Mutations in a nanobody designed against formylmethanofuran dehydrogenase

The target was formylmethanofuran dehydrogenase from a Planctomycetota bacterium.

Target sequence: MVHRRLPRDLEQVIKFHGHFCGGVLIGYRAAKAAMERLAAQRAEDEELVAIVENDSCAVDAVQVIAGCTFGKGNLFFRDHGKHVYTLALRPSGRAVRVSRKPGPRLPHDQMLTAPINELFWVEETAIRLPSPASIRESVVCDRCGEPVMMTRTRRRGGRTLCIPCACRGADNGERPPLRAHRPGRAARA

Starting nanobody, numbered sequentially along the chain: QVQLQESGGGLVQAGGSLRLSCAASGSTFSTYILGWYRQAPGKEREFVATINSEGIPSYADSVKGRFTISRDNAKNTVYLQMNSLKPEDTAVYYCAVFPPPPELLEPSKRYWGQGTQVTVSS

All structures and effects on binding described here were computed, and none was measured.

The Glu106→Pro mutant was predicted to bind the target much worse than the starting design. Glu106, in the binder's CDR3 loop, had only grazed target residues Arg78, Ala126 and Ile127, and the proline just reached Arg97. Elsewhere, binder Ile33 and Pro100 gained packing, but Tyr37 lost its hydrogen bond to target Glu124, and Leu104 and Leu105 lost contact with target Arg128 and Ile51, respectively. Proline restricts the backbone, so it may have distorted the loop as well as removing a negative charge near an arginine.

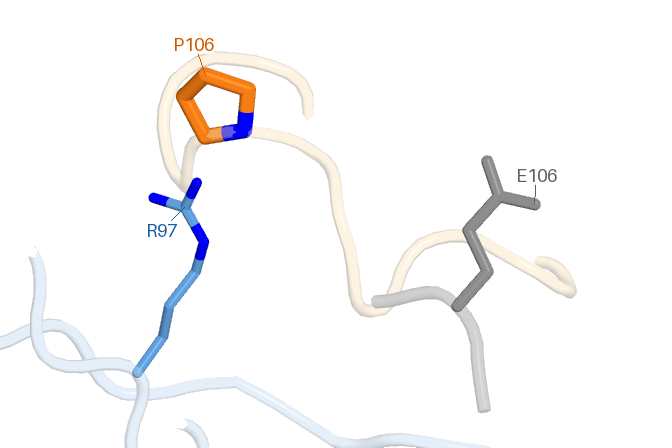
Glu106→Pro beside target Arg97, with the old binder laid onto the new pose, the old side chain in gray, the new one in orange and target residues in blue. Each close-up shows one of several predicted models, with close polar atoms joined by dashes; the text counts only contacts that most of the models share.

Applied to the starting design, Pro107→Ala was predicted to be neutral for binding. This CDR3 proline had rested against target Arg97, Thr125 and Ile127, whereas the smaller alanine reached only Thr125. The ring's additional contacts therefore appeared dispensable. With no gain, the mutation was not kept.

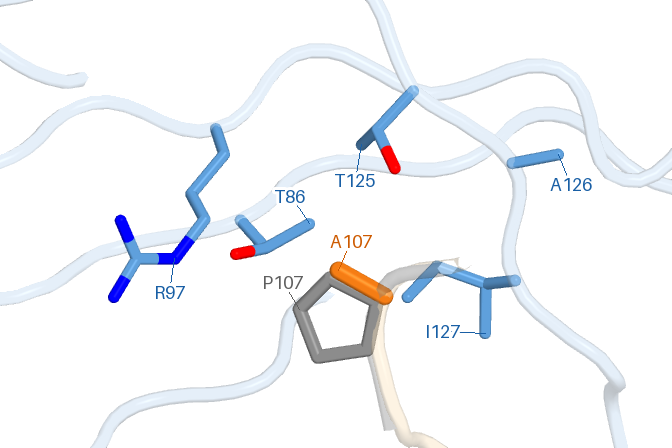
Pro107→Ala with target Thr86, Arg97 and Thr125 to Ile127.

Predicted binding after Ser108→Met was greatly reduced. Ser108, also in CDR3, had lain against target Ala126 and used its backbone to hydrogen bond with Thr125 and with the backbone of Ala126. Methionine preserved these interactions and extended to target Arg128, but binder Pro101 lost its backbone hydrogen bond to that arginine. A long side chain may have been hard to accommodate where the two backbones ran so close together.

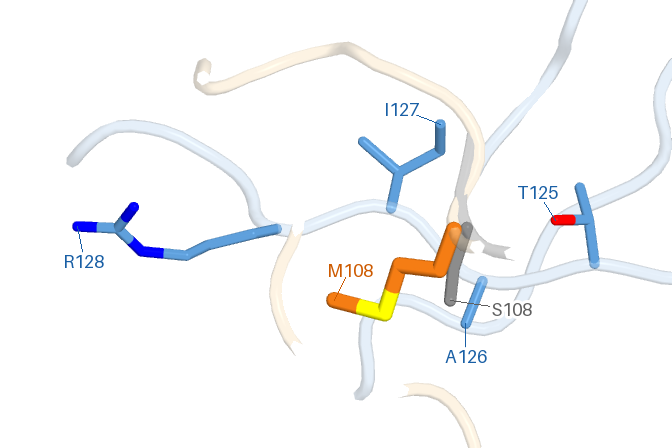
Ser108→Met with target Thr125 to Arg128.

After Glu103→Leu, the binder was expected to bind more loosely. The CDR3 glutamate had made only glancing contact with target Arg78 and Arg128. Leucine still brushed Arg78, but the backbone hydrogen bonds from binder Pro101 and Pro102 to Arg128 disappeared. A negative charge plausibly suited this arginine-rich surface even without a steady salt bridge.

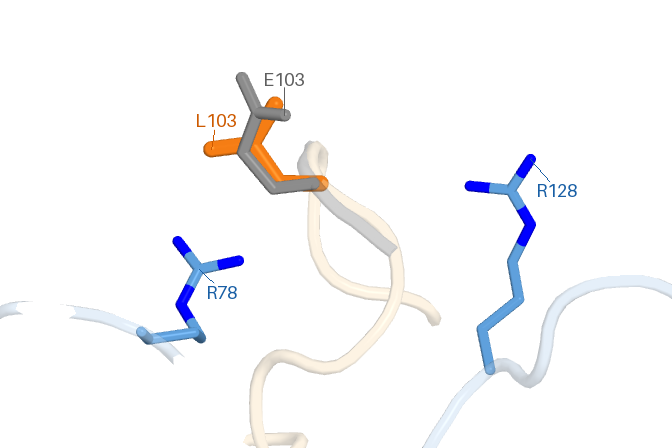
Glu103→Leu with target Arg78 and Arg128.

The computed outcome of Ser108→Ile was a less stable complex. Isoleucine retained the backbone pairing with target Ala126 and added contact with Ile127, but gave up the hydrogen bond to Thr125. Binder Ile33 and Pro107 also lost packing against target Gly93 and Thr125, respectively, and the bond between binder Tyr37 and target Glu124 broke. As with methionine, extra hydrophobic bulk seemed to disturb the surrounding fit.

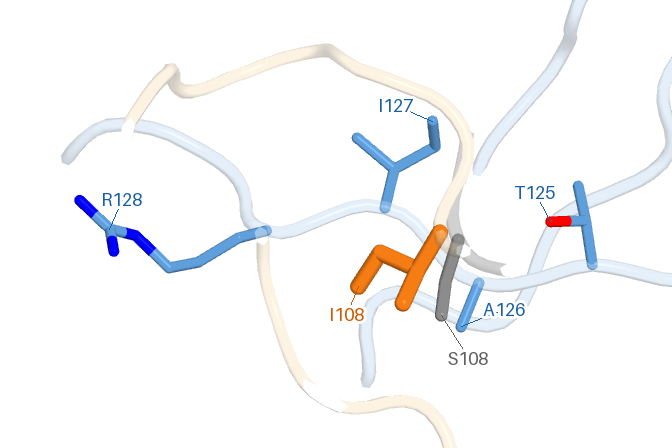
Ser108→Ile with target Thr125 to Arg128.

The Pro107→Ile mutant was predicted to bind worse than the starting design. Isoleucine maintained the proline's contacts with target Arg97, Thr125 and Ile127 and also reached Thr86. Binder Pro101 gained packing and Ser108 a hydrogen bond, yet Tyr37 again lost its bond to target Glu124. The larger residue may have nudged the binder out of position in this design, at a cost that the new contacts did not repay.

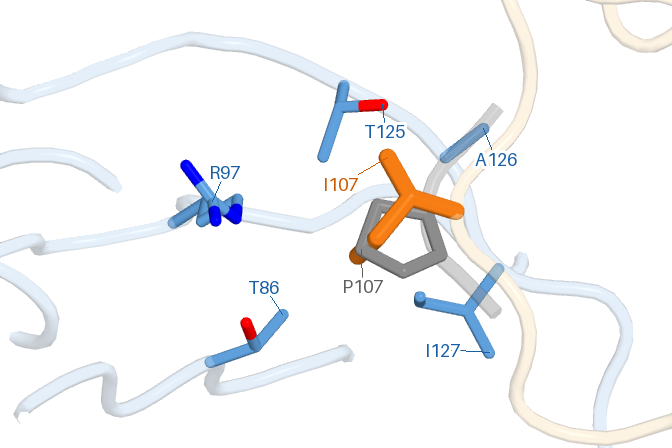
Pro107→Ile with target Thr86, Arg97 and Thr125 to Ile127.

Applied to the starting design, Ser108→Gly was predicted to be highly detrimental. The backbone hydrogen bonds to target Thr125 and Ala126 survived, but no side chain remained to rest against Ala126. Glycine may also have made the loop too flexible. Since larger residues had fared poorly too, the position appeared to need a side chain, but a small one.

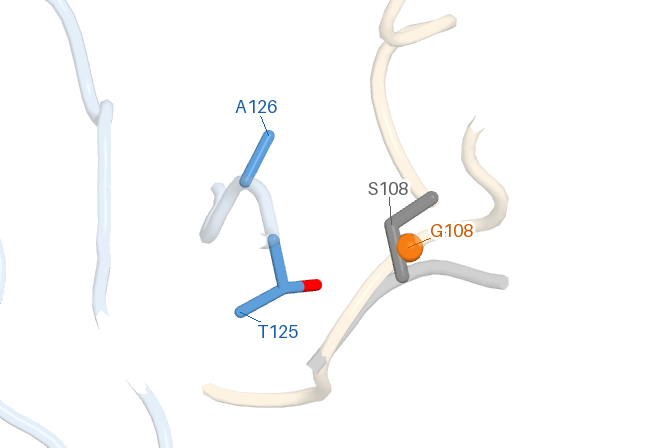
Ser108→Gly with target Thr125 and Ala126.

Modelled binding after Leu105→Phe was reduced. This CDR3 leucine had sat in a hydrophobic patch formed by target Ile51, Phe76 and Pro130, with its backbone hydrogen bonded to that of Arg128. Phenylalanine kept all of this and additionally touched target Arg78 and Leu129. The contacts did not explain the decline, although the rigid ring may have matched the patch less well than leucine.

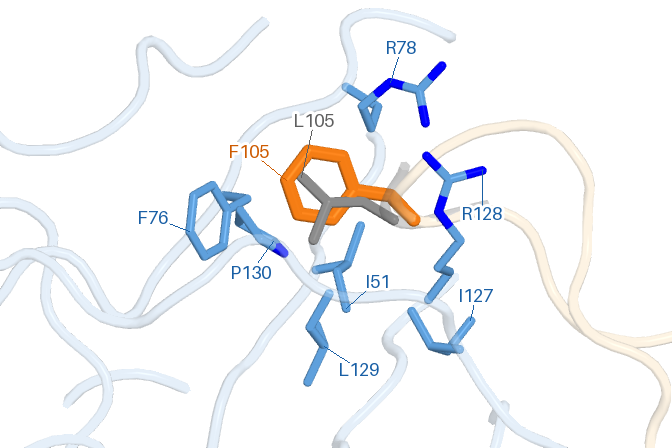
Leu105→Phe with target Ile51, Phe76, Arg78 and Ile127 to Pro130.

After Leu104→Trp, the binder was expected to bind far more loosely. Leu104, in CDR3, had lain against Arg128 and Pro130 in a target loop. The mutant could not be placed on the target reliably, so its contacts were unknown. The bulky indole may have been incompatible with the bound shape of CDR3.

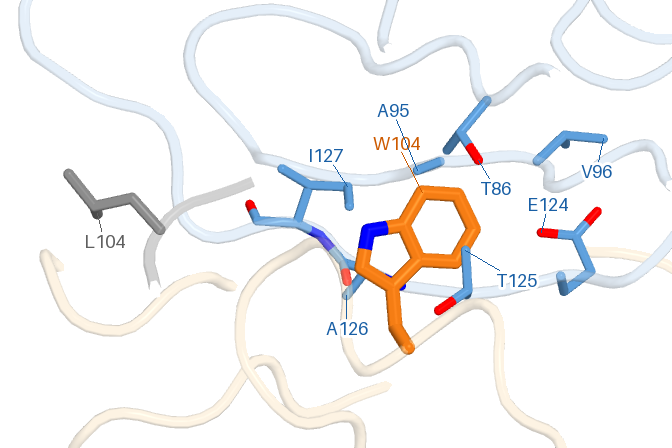
Leu104→Trp laid onto the earlier design's pose, with target Thr86, Ala95, Val96 and Glu124 to Ile127.

The computed outcome of Ser108→Val was a strongly destabilized complex. Here too the binding arrangement was uncertain, so the fate of the serine's contacts with target Thr125 and Ala126 could not be followed. Valine is only modestly larger than serine, but it is branched and lacks a hydroxyl. Together, the substitutions at this position suggested a need for both small size and polarity.

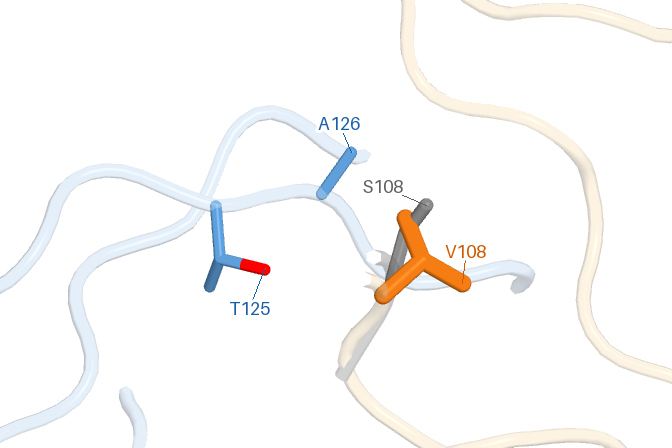
Ser108→Val with target Thr125 and Ala126.

The Pro100→Glu mutant was predicted to bind about as well as the starting design. The CDR3 proline had scarcely reached target Arg128, whereas glutamate lay against it and formed a salt bridge. At the same time, binder Pro101 and Pro102 lost their backbone hydrogen bonds to that arginine. One way of holding Arg128 seemed to have replaced another, and the mutation was not kept.

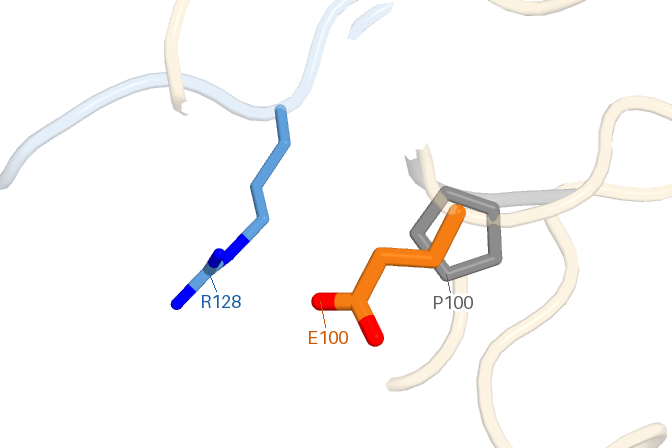
Pro100→Glu with target Arg128.

Applied to the starting design, Phe98→Leu was predicted to be very detrimental. Phe98, near the beginning of CDR3, had covered target Thr125 and Ala126, but leucine touched only Ala126 and the binder shifted on the target. Binder Ile33 moved from target Gly93 and Ala126 to Arg128, and Tyr37 lost its bond to target Glu124, while binder Thr31 and Phe47 found new contacts. The broad aromatic ring had probably helped to seat the binder on this strand.

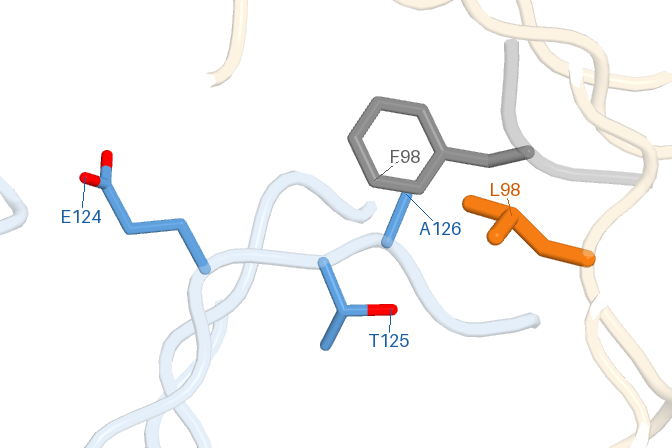
Phe98→Leu with target Glu124 to Ala126.

Predicted binding after Leu105→Pro was reduced. Proline still touched target Ile51, Phe76 and Pro130, but it has no backbone NH, and the pairing with the Arg128 backbone gave way to a hydrogen bond with Arg78. Binder Pro101 and Pro102 lost their bonds to Arg128, as did Tyr37 to target Glu124, while binder Pro107, Ser108 and Arg110 gained contacts. Leucine apparently offered a combination of side-chain shape and backbone bonding that neither replacement matched.

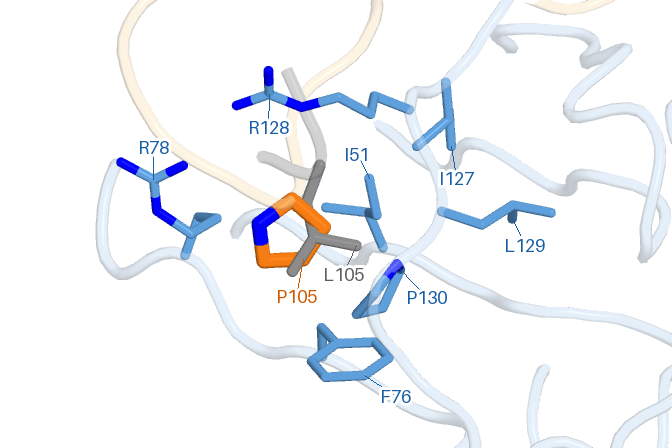
Leu105→Pro with target Ile51, Phe76, Arg78 and Ile127 to Pro130.

After Pro99→Val, the binder was expected to bind more tightly. Neither residue at this CDR3 position made steady contact with the target, so the effect was presumably indirect. Binder Asn52 and Ser108 gained hydrogen bonds to the backbones of target Ser92 and Ala126, respectively, and Pro100 settled against target Arg128. In exchange, binder Ile33 left target Gly93 and Pro101 lost its bond to Arg128. Relaxing a run of consecutive prolines may have let the loop fit more closely. This mutant became the best design so far.

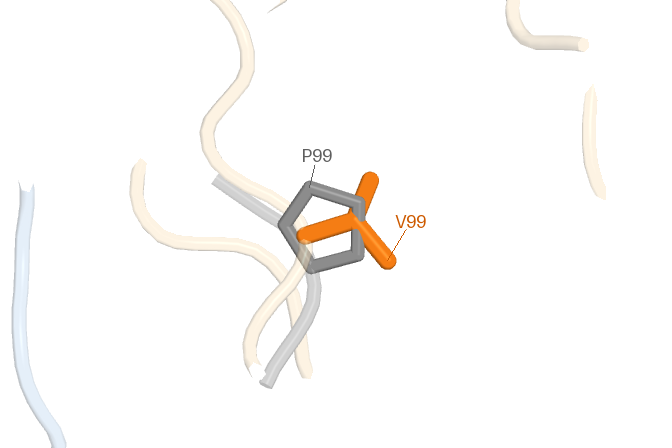
Pro99→Val, with no target residue near enough to be drawn.

The computed outcome of Ile33→Phe, added to the Val99 design, was a more stable complex. In that design, Ile33 of CDR1 had touched only target Ala126. Phenylalanine spanned Gly93, Ala126, Ile127 and Arg128, bridging separate segments of the target chain. A flat ring probably suited the surface left open by the small glycine and alanine. The mutation was kept, making Ile33→Phe/Pro99→Val the best design so far.

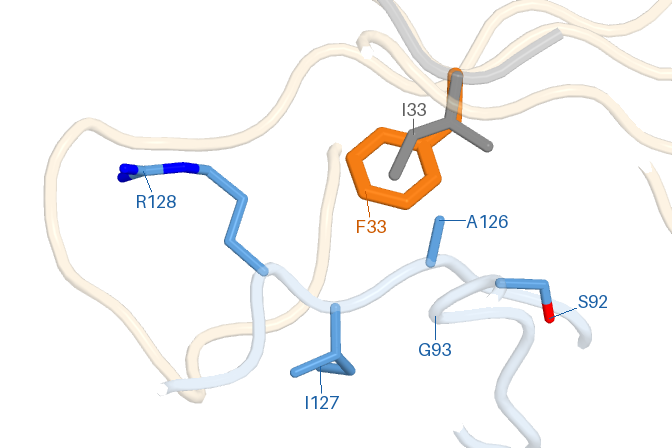
Ile33→Phe with target Ser92, Gly93 and Ala126 to Arg128.

The Pro107→Ile mutant, now made from the best design so far, was predicted to bind about as well as its parent. Isoleucine kept the contacts with target Arg97 and Thr125 but lost Ile127. This time the bond between binder Tyr37 and target Glu124 survived, suggesting that the earlier penalty had depended on the surrounding sequence. Proline was retained.

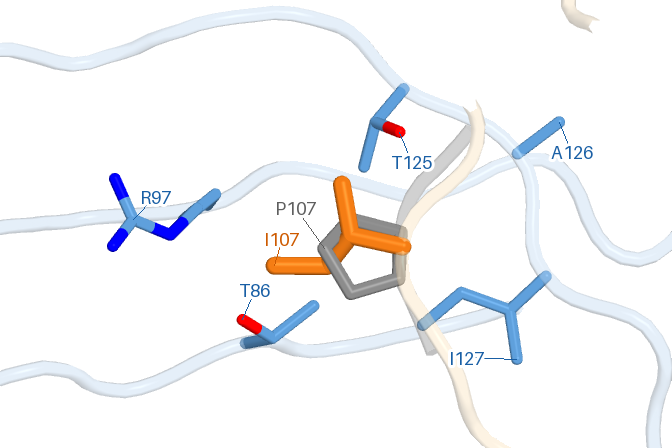
Pro107→Ile in the Phe33/Val99 design, with target Thr86, Arg97 and Thr125 to Ile127.

Applied to the best design so far, Ile56→Leu was predicted to be neutral. Both side chains at this CDR2 position rested against Pro91 in a target loop. The contact seemed indifferent to how the hydrophobic side chain branched, and isoleucine stayed.

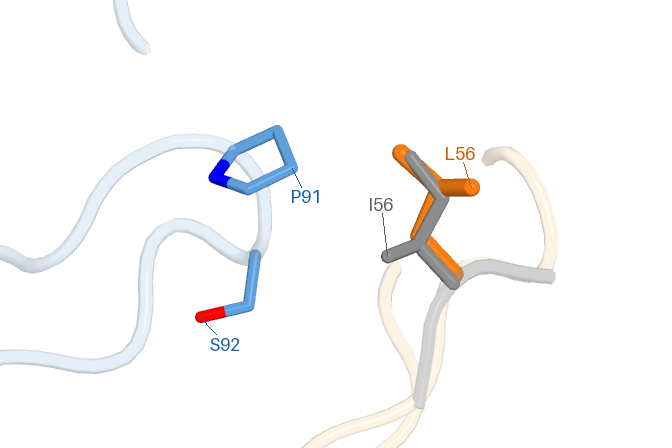
Ile56→Leu with target Pro91 and Ser92.

Modelled binding after Thr50→Ser was essentially unchanged. Threonine and serine at this CDR2 position each only skimmed target Arg94, so the lost methyl group had probably contributed little. Binder Phe98 gained contact with target Glu124 without evident benefit, and the mutation was not kept.

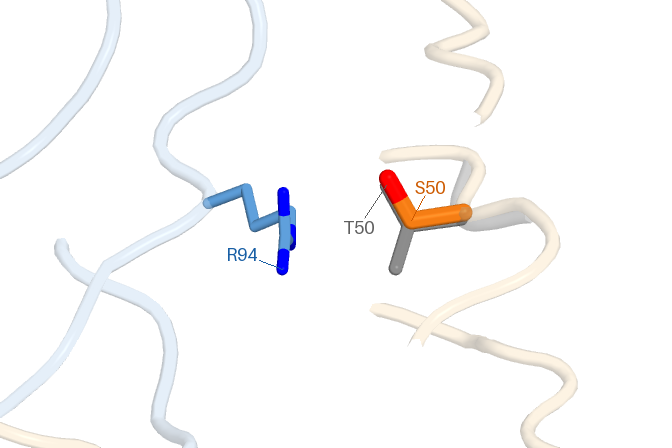
Thr50→Ser with target Arg94.

The best design overall was Ile33→Phe/Pro99→Val, which was predicted to bind far better than the starting nanobody. Its interface was modelled with confidence and included a salt bridge between binder Glu106 and target Arg78.

Final sequence: QVQLQESGGGLVQAGGSLRLSCAASGSTFSTYFLGWYRQAPGKEREFVATINSEGIPSYADSVKGRFTISRDNAKNTVYLQMNSLKPEDTAVYYCAVFVPPPELLEPSKRYWGQGTQVTVSS

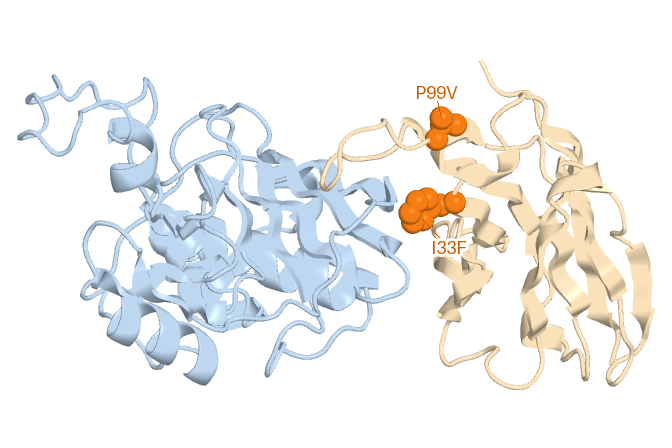
The whole final complex, with the target in pale blue, the binder in pale orange and the mutated side chains Phe33 and Val99 as orange spheres.

Taken together, the predictions favored a binder whose CDR3 followed the target from Glu124 to Pro130, pairing with its backbone at Ala126 and Arg128. On the binder, they favored aromatic rings at positions 33 and 98 over target Ala126 and its neighbours, serine at 108, and leucines at 104 and 105 against target Pro130 and the adjoining Ile51/Phe76 patch. Glutamates at 103 and 106 suited the nearby target arginines, and valine was preferred to proline at 99. Binder positions 50, 56, 100 and 107 tolerated some change, although none gained from it.

The predictions argued against large aromatics at binder positions 104 and 105, proline at 105 or 106, leucine at 98 or 103, and glycine or hydrophobic residues at 108. They also favored preserving the hydrogen bond from framework Tyr37 to target Glu124, whose loss was seen only in mutants predicted to bind worse. Additional contacts alone were a poor guide, and appeared to help only when the core of the interface stayed in place.